# Side-chain changes in a minibinder against an anaerobic ribonucleotide reductase activator

The target was a bacterial anaerobic ribonucleoside-triphosphate reductase-activating protein, a member of the radical SAM enzyme family. The site considered here consisted mostly of loops, with smaller contributions from strands and a short helical stretch.

Target sequence: MYYGNIKKTDIANGTGVRVSLFVSGCRRHCKDCFNSETWDFCYGNEFTDDTMNEIITAMDKEYIKGFSLLGGEPFEKENRMAVQYILKTIKEHFPNKTVWCYSGFTFEELVGECEDILKYIDVLVDGAFVAEKKNLKLKFRGSENQRIINVKKSLEDKTVTELTEGEYDEY

The binder was a 70-residue miniprotein with two helices followed by a C-terminal loop. Its starting form could not be placed reliably on the target.

Starting sequence: GDFEEYKEVMLERMAEVIGEMFALNKKLGLTSAEDYADFLAFIEPFAELAFERIEDFERFGKPSDFRFQN

The predicted pose of the binder on its target:
């Protein structure tokens, strides 16, 4: 798996201060995508054990609330094995820190095949970016169609539970 | 416009993060004069991140992070 960037003090992609991994590869090609370089599955650097150790080191600080996974599309089939490994490793090292994930797929599209990955995610921001619904006043979303989802509760209840602004601050 | 909306959100995020870090210091009992001086040095990098994102938007006319690509 390849990745385009790691941000070690990210405030834009989830609550608190987070370490964010921007994976490469996306087939969706949304209108007005800001960085089409991430469509290429080989963009940036190869993810290795050294990369995993870099993330663990960056997260091992009191002011880091959690980890955010985004970039291209984390749930593209080529990324799924590495994504599962990364999220599992993070939960093992930091059981009290939260995991946010961004995906252009919906929870409903993912739950059938990807529950073994979803179980490591606390908050899923789902839905493709839709330029006609762009709203830059939204926190942690680019367009109004996107949802902020409590993954654990949604898996337990077998239906989507969304988080409101007061609720997602806990995660 | 878009720039003013983005700037407002990033400044609000910075203020929220600073408030969270201050609350963390209080929870940990870090409330001496020396602790507050260390707090000020600690929050400076987070303020710089917000200004960097605002500057990127001003320069390129759009957000430079990848959260809008999915």
């Amino acid at each position: 798996m390849y990745y385009g960037n790691i941000k070690k003090t990210d405030i834009a992609n989830g609550t608190g201060v987070r370490v964010s991994l921007f994976v490469s590869g996306c087939r969706r090609h949304c209108k007005d995508c800001f960085n089409s370089e991430t469509w290429d599955f080989c963009y940036g650097n190869e993810f290795t054990d050294d990369t995993m150790n870099e993330i663990i080191t960056a997260m091992d600080k009191e002011y880091i609330k959690g980890f955010s996974l985004l970039g291209g599309e984390p749930f593209e089939k080529e990324n799924r094995m590495a994504v599962q490994y990364i999220l599992k490793t993070i939960k093992e090292h930091f059981p009290n820190k939260t995991v946010w994930c961004y995906s252009g797929f919906t929870f409903e599209e993912l739950v059938g095949e990807c529950e073994d990955i979803l179980k490591y995610i606390d908050v899923l921001v789902d839905g493709a970016f839709v330029a006609e619904k762009k709203n830059l006043k939204l926190k942690f979303r680019g367009s109004e169609n996107q949802r902020i989802i409590n993954v654990k509760k949604s898996l337990e209840d077998k239906t989507v539970t969304e988080l409101t602004e007061g609720e997602y601050d806990e995660y | 416009g878009d720039f003013e909306e983005y700037k407002e959100v990033m400044l609000e995020r910075m203020a929220e993060v600073i408030g969270e870090m201050f609350a963390l210091n209080k929870k940990l009992g870090l409330t001496s004069a020396e602790d507050y001086a260390d707090f000020l040095a600690f929050i400076e990098p987070f303020a710089e991140l917000a200004f960097e994102r605002i500057e990127d938007f001003e320069r390129f006319g759009k957000p430079s992070d990848f959260r809008f690509q999915n």

All structures and binding effects described here were predicted by a model, and none was measured experimentally. Each mutant was made from, and compared with, the working design, meaning the best sequence up to that point. Every changed residue belonged to the binder.

## Proline in place of Asp65

The mutant with proline at loop position 65 underperformed in silico. Proline removed a negative charge and restricted the backbone, but neither sequence had a dependable pose, so no contact could explain the decline.

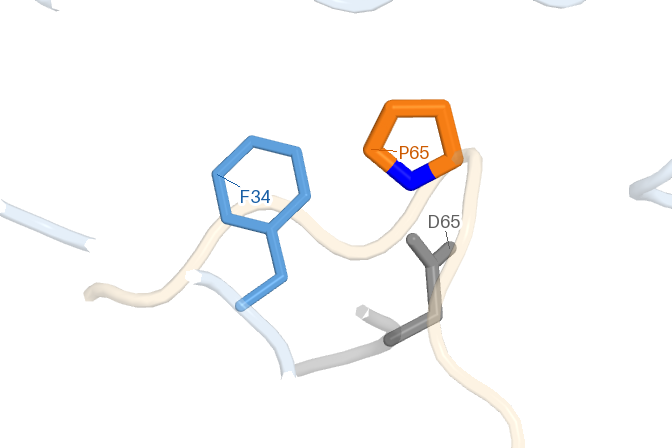
Proline (orange) in place of Asp65 (gray), with target Phe34 (blue). Dashes in these pictures mark polar contacts in a single prediction; the discussion ignores those that don't recur across predictions.

## Leucine in place of Met14

Leucine at position 14, in the first helix, left predicted binding about the same and was not kept. It only grazed target Ile11, and exchanging one medium-sized hydrophobic residue for another apparently added little.

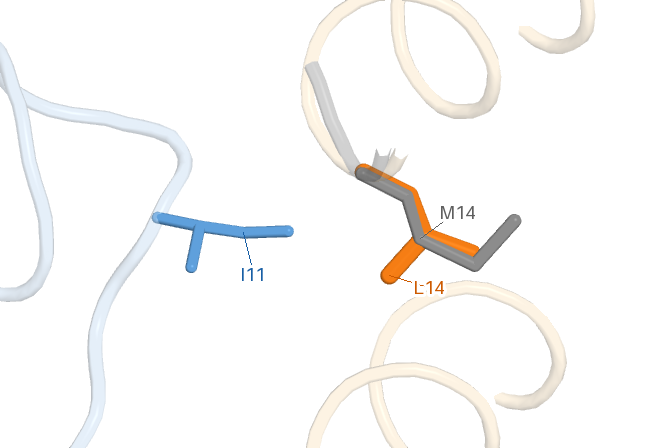
Leucine in place of Met14, with target Ile11.

## Tyrosine in place of Glu20, isoleucine in place of Phe46 and leucine in place of Asp65

This triple mutant was about level with the working design by the score, and was set aside. In the first helix, Tyr20 lay against target Gly16 and Lys65 and hydrogen-bonded to the backbone of target Tyr63. Ile46, in the second helix, met target Ile11, while Leu65 in the loop brushed target Phe34. These plausible contacts brought no net advantage.

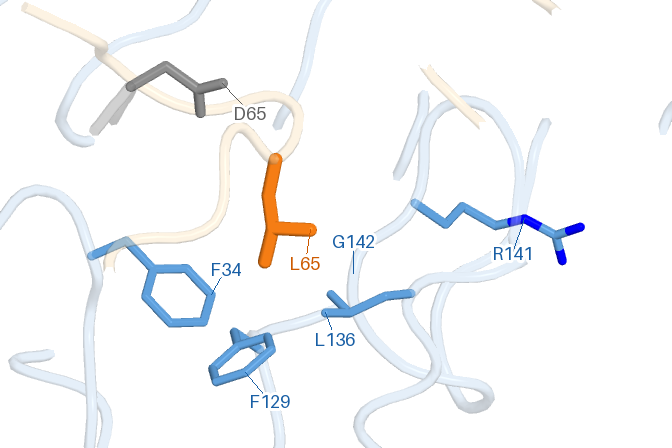
Leucine in place of Asp65, with target Phe34, Phe129, Leu136, Arg141 and Gly142.

## Glutamate in place of Phe66

With glutamate at loop position 66, the mutant was less likely to bind, by the model. An aromatic ring had given way to a carboxylate, which is costly to bury, but the placement was too uncertain to establish a cause.

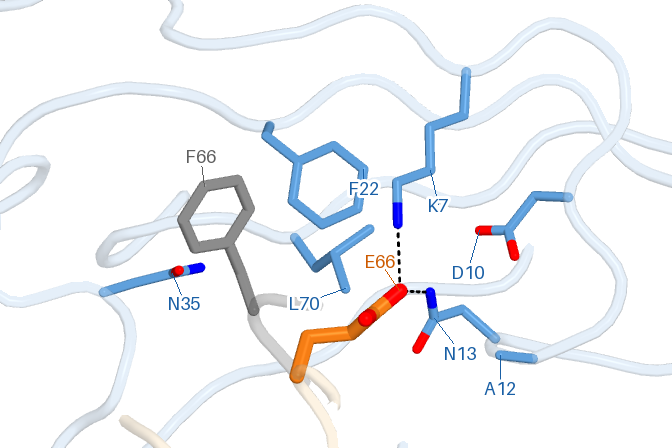
Glutamate in place of Phe66, with target residues including Lys7, Asp10, Asn13 and Phe22.

## Isoleucine in place of Pro63, methionine in place of Arg67 and histidine in place of Phe68

Together, these loop changes were predicted to destabilize the complex. They removed a backbone constraint and a positive charge and made one ring more polar. No trustworthy pose emerged, and their effects could not be separated.

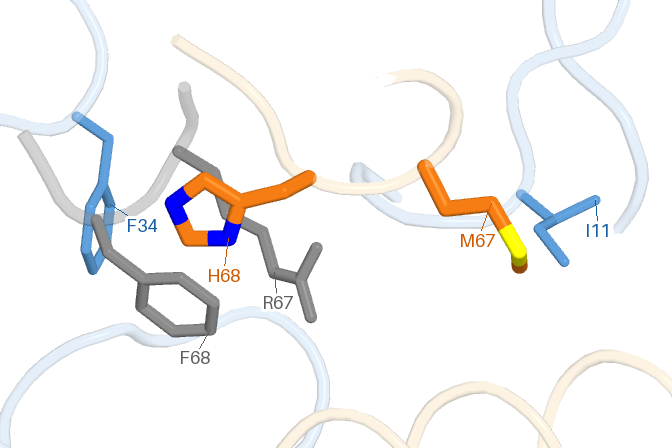
Histidine in place of Phe68 and methionine in place of Arg67, with target Ile11 and Phe34.

## Valine in place of Asp2 and leucine in place of Asn70

The mutant carrying Val2 and Leu70 was inferior by the score. Hydrophobic residues had replaced polar ones at both ends of the chain, and the binder's position on the target remained unresolved.

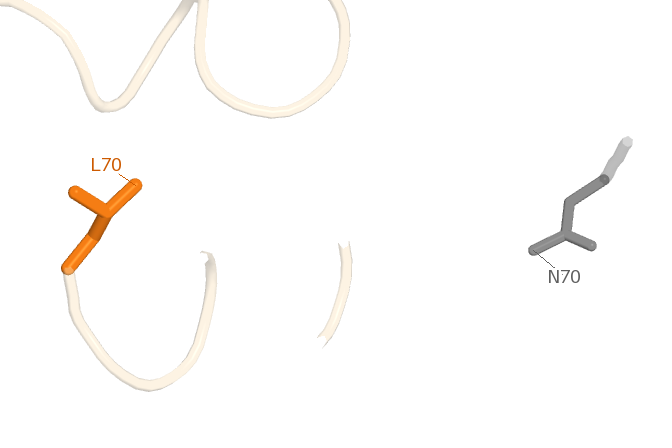
Leucine in place of Asn70, with no target residue near enough to be drawn.

## Aspartate in place of Arg53, serine in place of Phe66 and tyrosine in place of Phe68

These changes made no appreciable difference in silico and were not retained. They reversed a charge in the second helix and, in the loop, replaced one ring with a small polar group and added a hydroxyl to another. With the pose still uncertain, the result could have reflected either neutral changes or opposing effects.

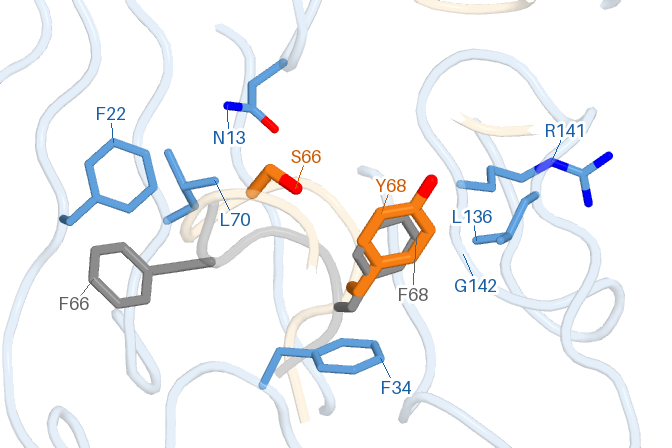
Tyrosine in place of Phe68 and serine in place of Phe66, with target residues including Asn13, Phe34, Leu136 and Arg141.

## Phenylalanine in place of both Arg13 and Leu24

With two new phenylalanines in its first helix, the binder was predicted to bind more weakly. The added aromatic surface did not produce a settled pose, and neither change could be blamed individually.

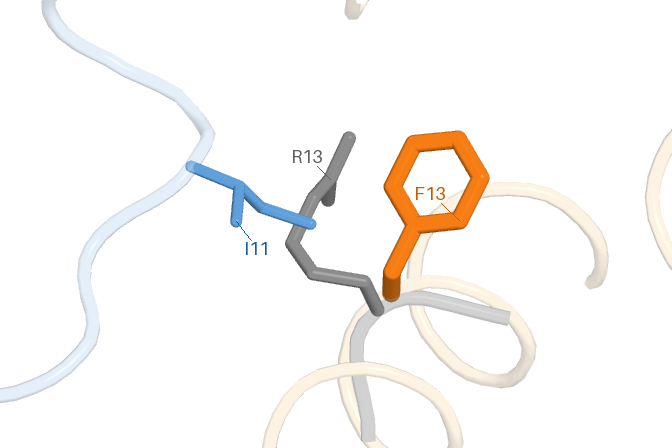
Phenylalanine in place of Arg13, with target Ile11.

## Serine in place of Glu12

By the model, the Ser12 mutant was about as likely to bind as the working design, which stayed in place. The short, uncharged side chain in the first helix made only glancing contact with target Lys139.

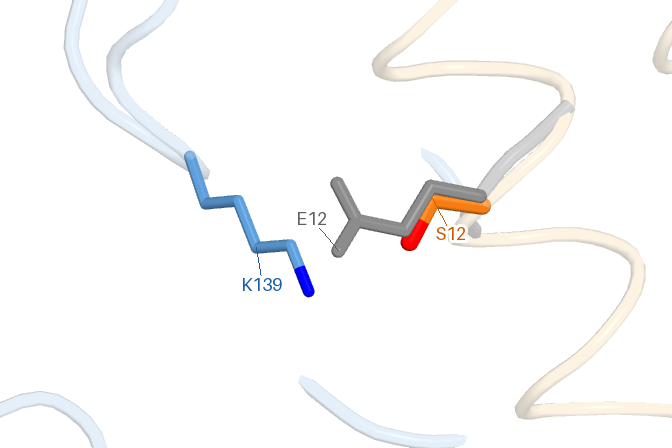
Serine in place of Glu12, with target Lys139.

## Arginine in place of Asp2

Reversing the charge at the beginning of the first helix gave a mutant that underperformed in silico. Repulsion from target Lys134 was a possible reason, although neither sequence was positioned securely enough to confirm it.

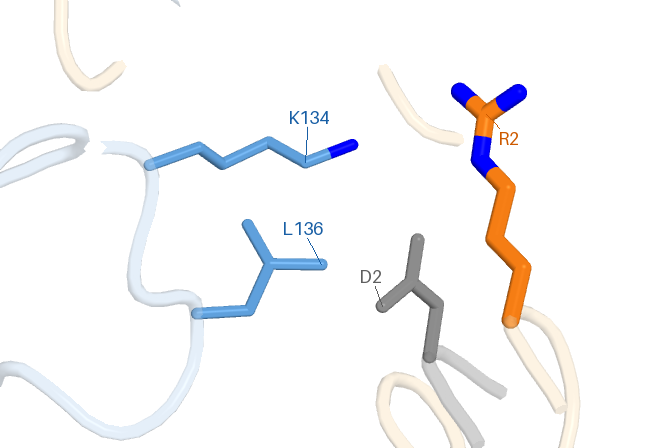
Arginine in place of Asp2, with target Lys134 and Leu136.

## Glycine in place of Phe66

The Gly66 mutant was predicted to bind far more tightly and became the working design. The binder now adopted a well-defined pose, in which the backbone of this loop residue hydrogen-bonded to target Asn13.

Glycine has no side chain and permits backbone angles that other residues disfavor, so it may have let the loop turn and lie close to the target. Removing the ring alone seemed insufficient, since glutamate had been unfavorable here and serine, accompanied by other changes, had brought no gain.

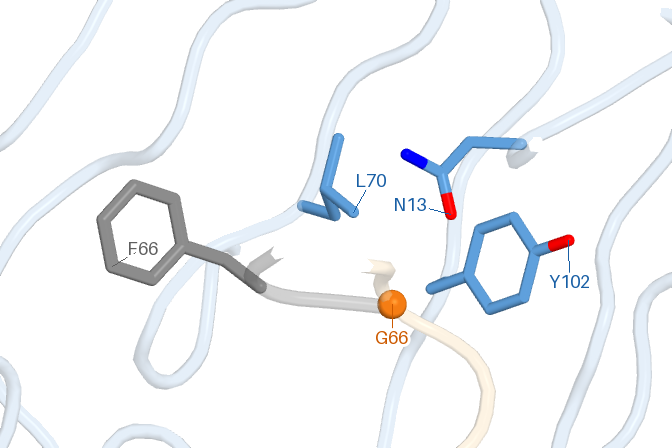
Glycine in place of Phe66, with target Asn13, Leu70 and Tyr102.

## Leucine in place of Phe39

Leucine at position 39, in the second helix, was far inferior by the score. Phe39 had made no consistent contact with the target, yet the mutant could no longer be placed reliably. Direct contacts did not explain this, and an effect on packing within the binder was one possibility.

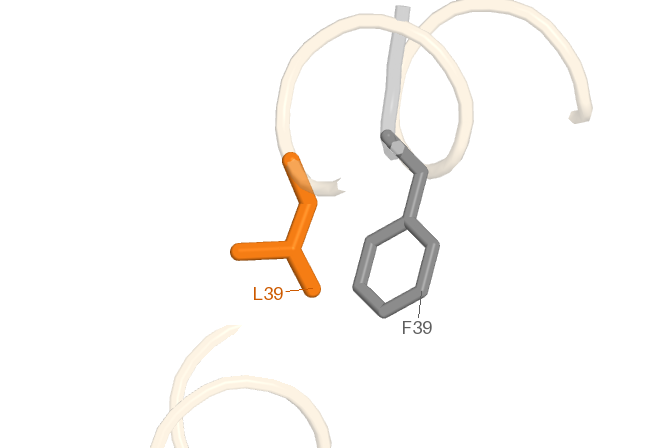
Leucine in place of Phe39, with no target residue close enough to be shown.

## Leucine in place of Met21

This first-helix change was predicted to destabilize the complex greatly. Met21 had rested against target Tyr63, whereas the leucine mutant lacked a dependable pose. Branched leucine is less adaptable than methionine and may have fitted poorly among the neighbors present in this sequence.

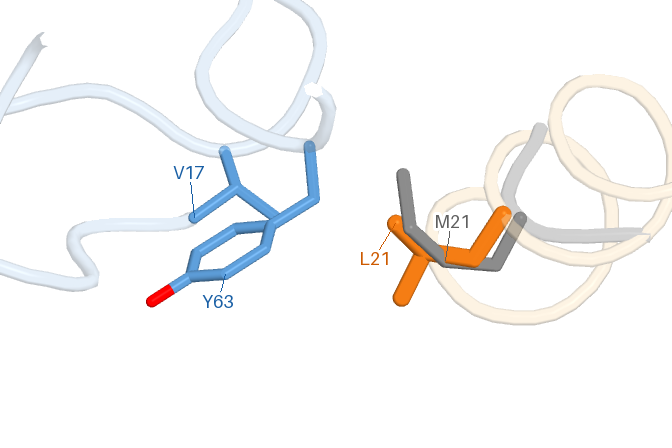
Leucine in place of Met21, with target Val17 and Tyr63.

## Isoleucine in place of Glu5 and leucine in place of Phe39

The double mutant was much less likely to bind, by the model. Ile5, in the first helix, touched target Leu136 and Lys137 as glutamate had, and position 39 still made no lasting target contact.

Elsewhere, binder Val9 lost contact with target Lys137, and binder Glu12 lost both its salt bridge to target Lys139 and an unfavorable approach to target Glu165. New contacts formed from binder Arg13, Phe46 and Arg53 to target Gly14, Thr9 and Asp10, respectively. Because Leu39 alone had been so costly, the decline could not be assigned to Ile5.

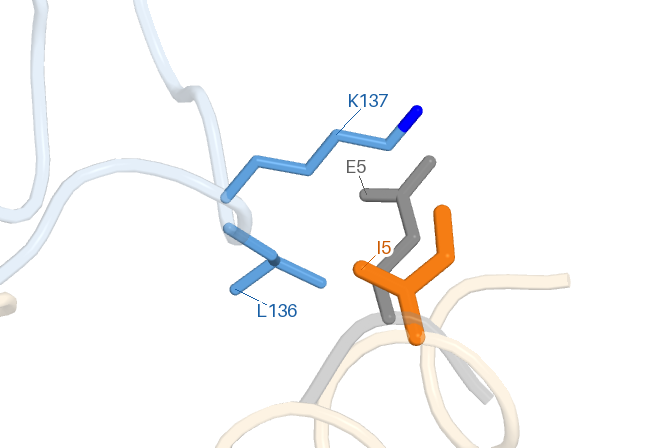
Isoleucine in place of Glu5, with target Leu136 and Lys137.

## Asparagine in place of Leu49 and glutamate in place of Ser64

This mutant outperformed the working design in silico, and both changes were carried forward with Gly66. In the second helix, Leu49 had lain against target Thr9 and Ile11. Asparagine hydrogen-bonded to the backbone of both while contacting target Asp10 and Ile11, a role suited to an amide facing the exposed peptide groups of a loop.

In the binder's loop, Ser64 had hydrogen-bonded to target Lys7. The longer, charged glutamate formed a salt bridge with that lysine, hydrogen-bonded to target Asn5 and reached target Phe22. The first helix also adjusted, gaining contacts with target Ala12, Gly14 and Lys134, giving up a salt bridge to target Lys139 and drawing its acidic residues away from target Glu165. Better polar pairing probably contributed, but neither change was tested alone.

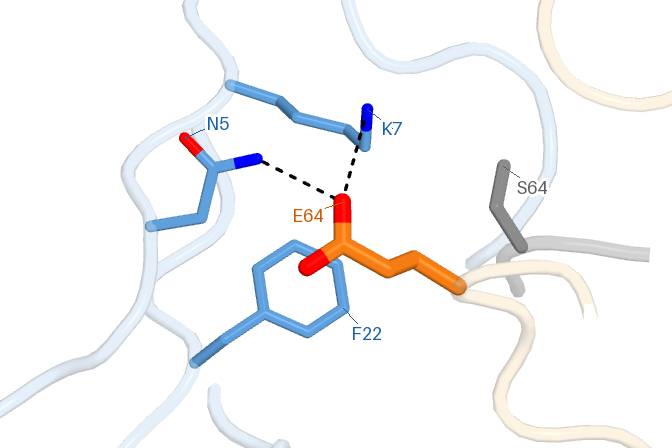
Glutamate in place of Ser64, with target Asn5, Lys7 and Phe22.

## Leucine in place of both Met21 and Asn49

With these two leucines, the binder was predicted to bind much more weakly. Leu21 touched target Val17, as Met21 did in the working design. Restoring Leu49 removed the hydrogen bonds to the target backbone and left that position touching only target Thr9. Binder Asp2, Met10 and Pro45 also lost contacts, although Met10 and Gln69 gained others. The result was consistent with a useful role for Asn49, but Leu21 had already been damaging by itself.

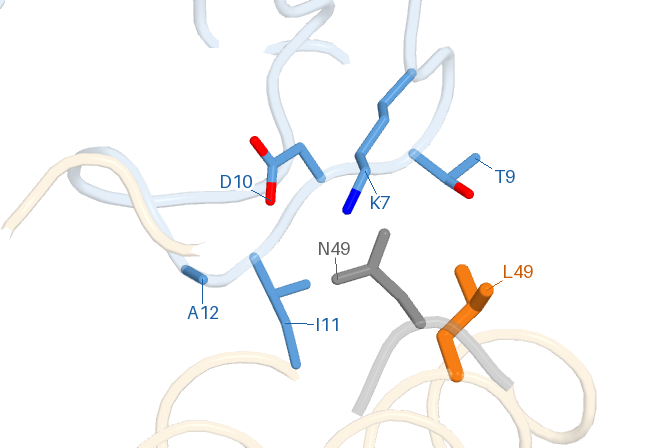
Leucine in place of Asn49, with target Lys7, Thr9, Asp10, Ile11 and Ala12.

## Leucine in place of both Met21 and Phe39, and valine in place of Phe46

The triple mutant was superior by the score and became the working design. Phe46 had spanned target Thr9, Ile11, Val17 and Tyr63, of which the smaller valine retained Thr9 and Val17. Leu21 now reached target Tyr63 as well as Val17, and Leu39 met the same tyrosine, where Phe39 had made no regular contact. Binder Asn25 gained a hydrogen bond to target Tyr63, and binder Phe42 reached target Thr9. Meanwhile, binder Asn49 lost its hydrogen bond to target Thr9 and its packing against target Ile11.

Each leucine had been strongly unfavorable in mutants that retained Phe46. Removing that ring may have made room for the helices to repack around target Tyr63. Valine was never tested alone, so the gain belonged to the combination.

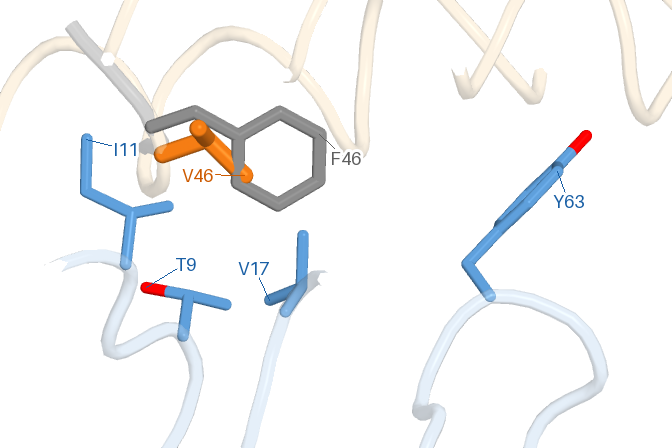
Valine in place of Phe46, with target Thr9, Ile11, Val17 and Tyr63.

## Isoleucine in place of Leu39 and histidine in place of Arg67

This pair underperformed by a wide margin in silico. Ile39 preserved the contact with target Tyr63. In the loop, Arg67 had hydrogen-bonded to the backbone of target Leu138 and paired its own backbone with that of target Gly142. Histidine lay against target Tyr102, Phe140, Arg141 and Gly142 but made neither bond. Binder Asp2, Met10 and Val46 also lost contacts, while Gln69 gained one.

The missing hydrogen bonds offered a likely explanation, although isoleucine, which favors helices less than leucine does, could also have contributed.

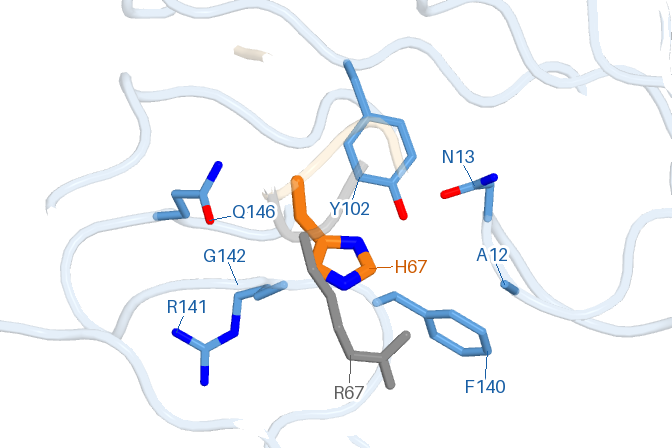
Histidine in place of Arg67, with target residues including Tyr102, Phe140, Arg141 and Gly142.

## The combined changes and the target's preferences

The best design carried Leu21, Leu39, Val46, Asn49, Glu64 and Gly66. It was predicted to bind far more tightly than the starting sequence, and its interface was modelled with confidence.

Final sequence: GDFEEYKEVMLERMAEVIGELFALNKKLGLTSAEDYADLLAFIEPVAENAFERIEDFERFGKPEDGRFQN

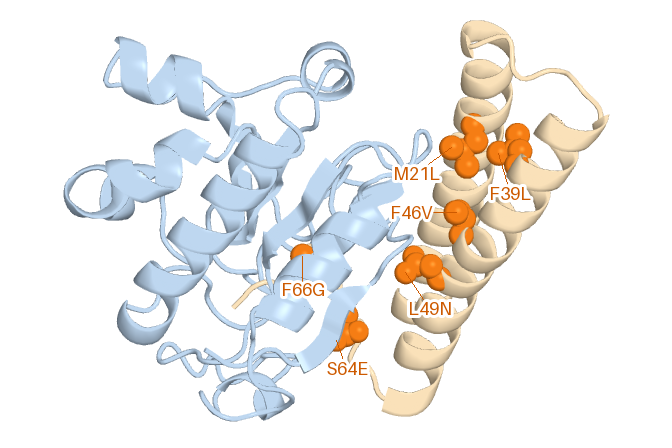
The final complex, with the target in pale blue, the binder in pale orange and the side chains that differ from the start as orange spheres.

The predictions favored a binder loop able to lie close to the target. Glycine at position 66 gave the clearest individual gain, whereas phenylalanine and glutamate were poor choices there. Beside it, the preferred design had an acidic residue at 64 facing target Lys7 and Asn5, and arginine at 67 reaching the target backbone. Binder Phe68 supplied an aromatic surface for target Phe34, Phe129 and Leu136. These neighboring positions were varied only in combinations, so their requirements were less certain.

On the helices, the model preferred hydrophobic residues of matched size around target Val17 and Tyr63: leucines at 21 and 39 together with valine at 46, alongside binder Phe42 and the polar Asn25. Asparagine at 49 was favored in company with Glu64. Binder Arg13 hydrogen-bonded to the backbone of a target loop, while binder Asp2, Glu16, Arg53 and Lys62 formed salt bridges with target Lys134, Lys139, Asp10 and Glu37, respectively.

The predictions argued against arginine at binder position 2, proline at 65, the pairing of Ile39 with His67, and leucine at 21 or 39 while Phe46 remained. They favored choosing the hydrophobic side chains as a group, since changes that were costly separately formed part of the best combination.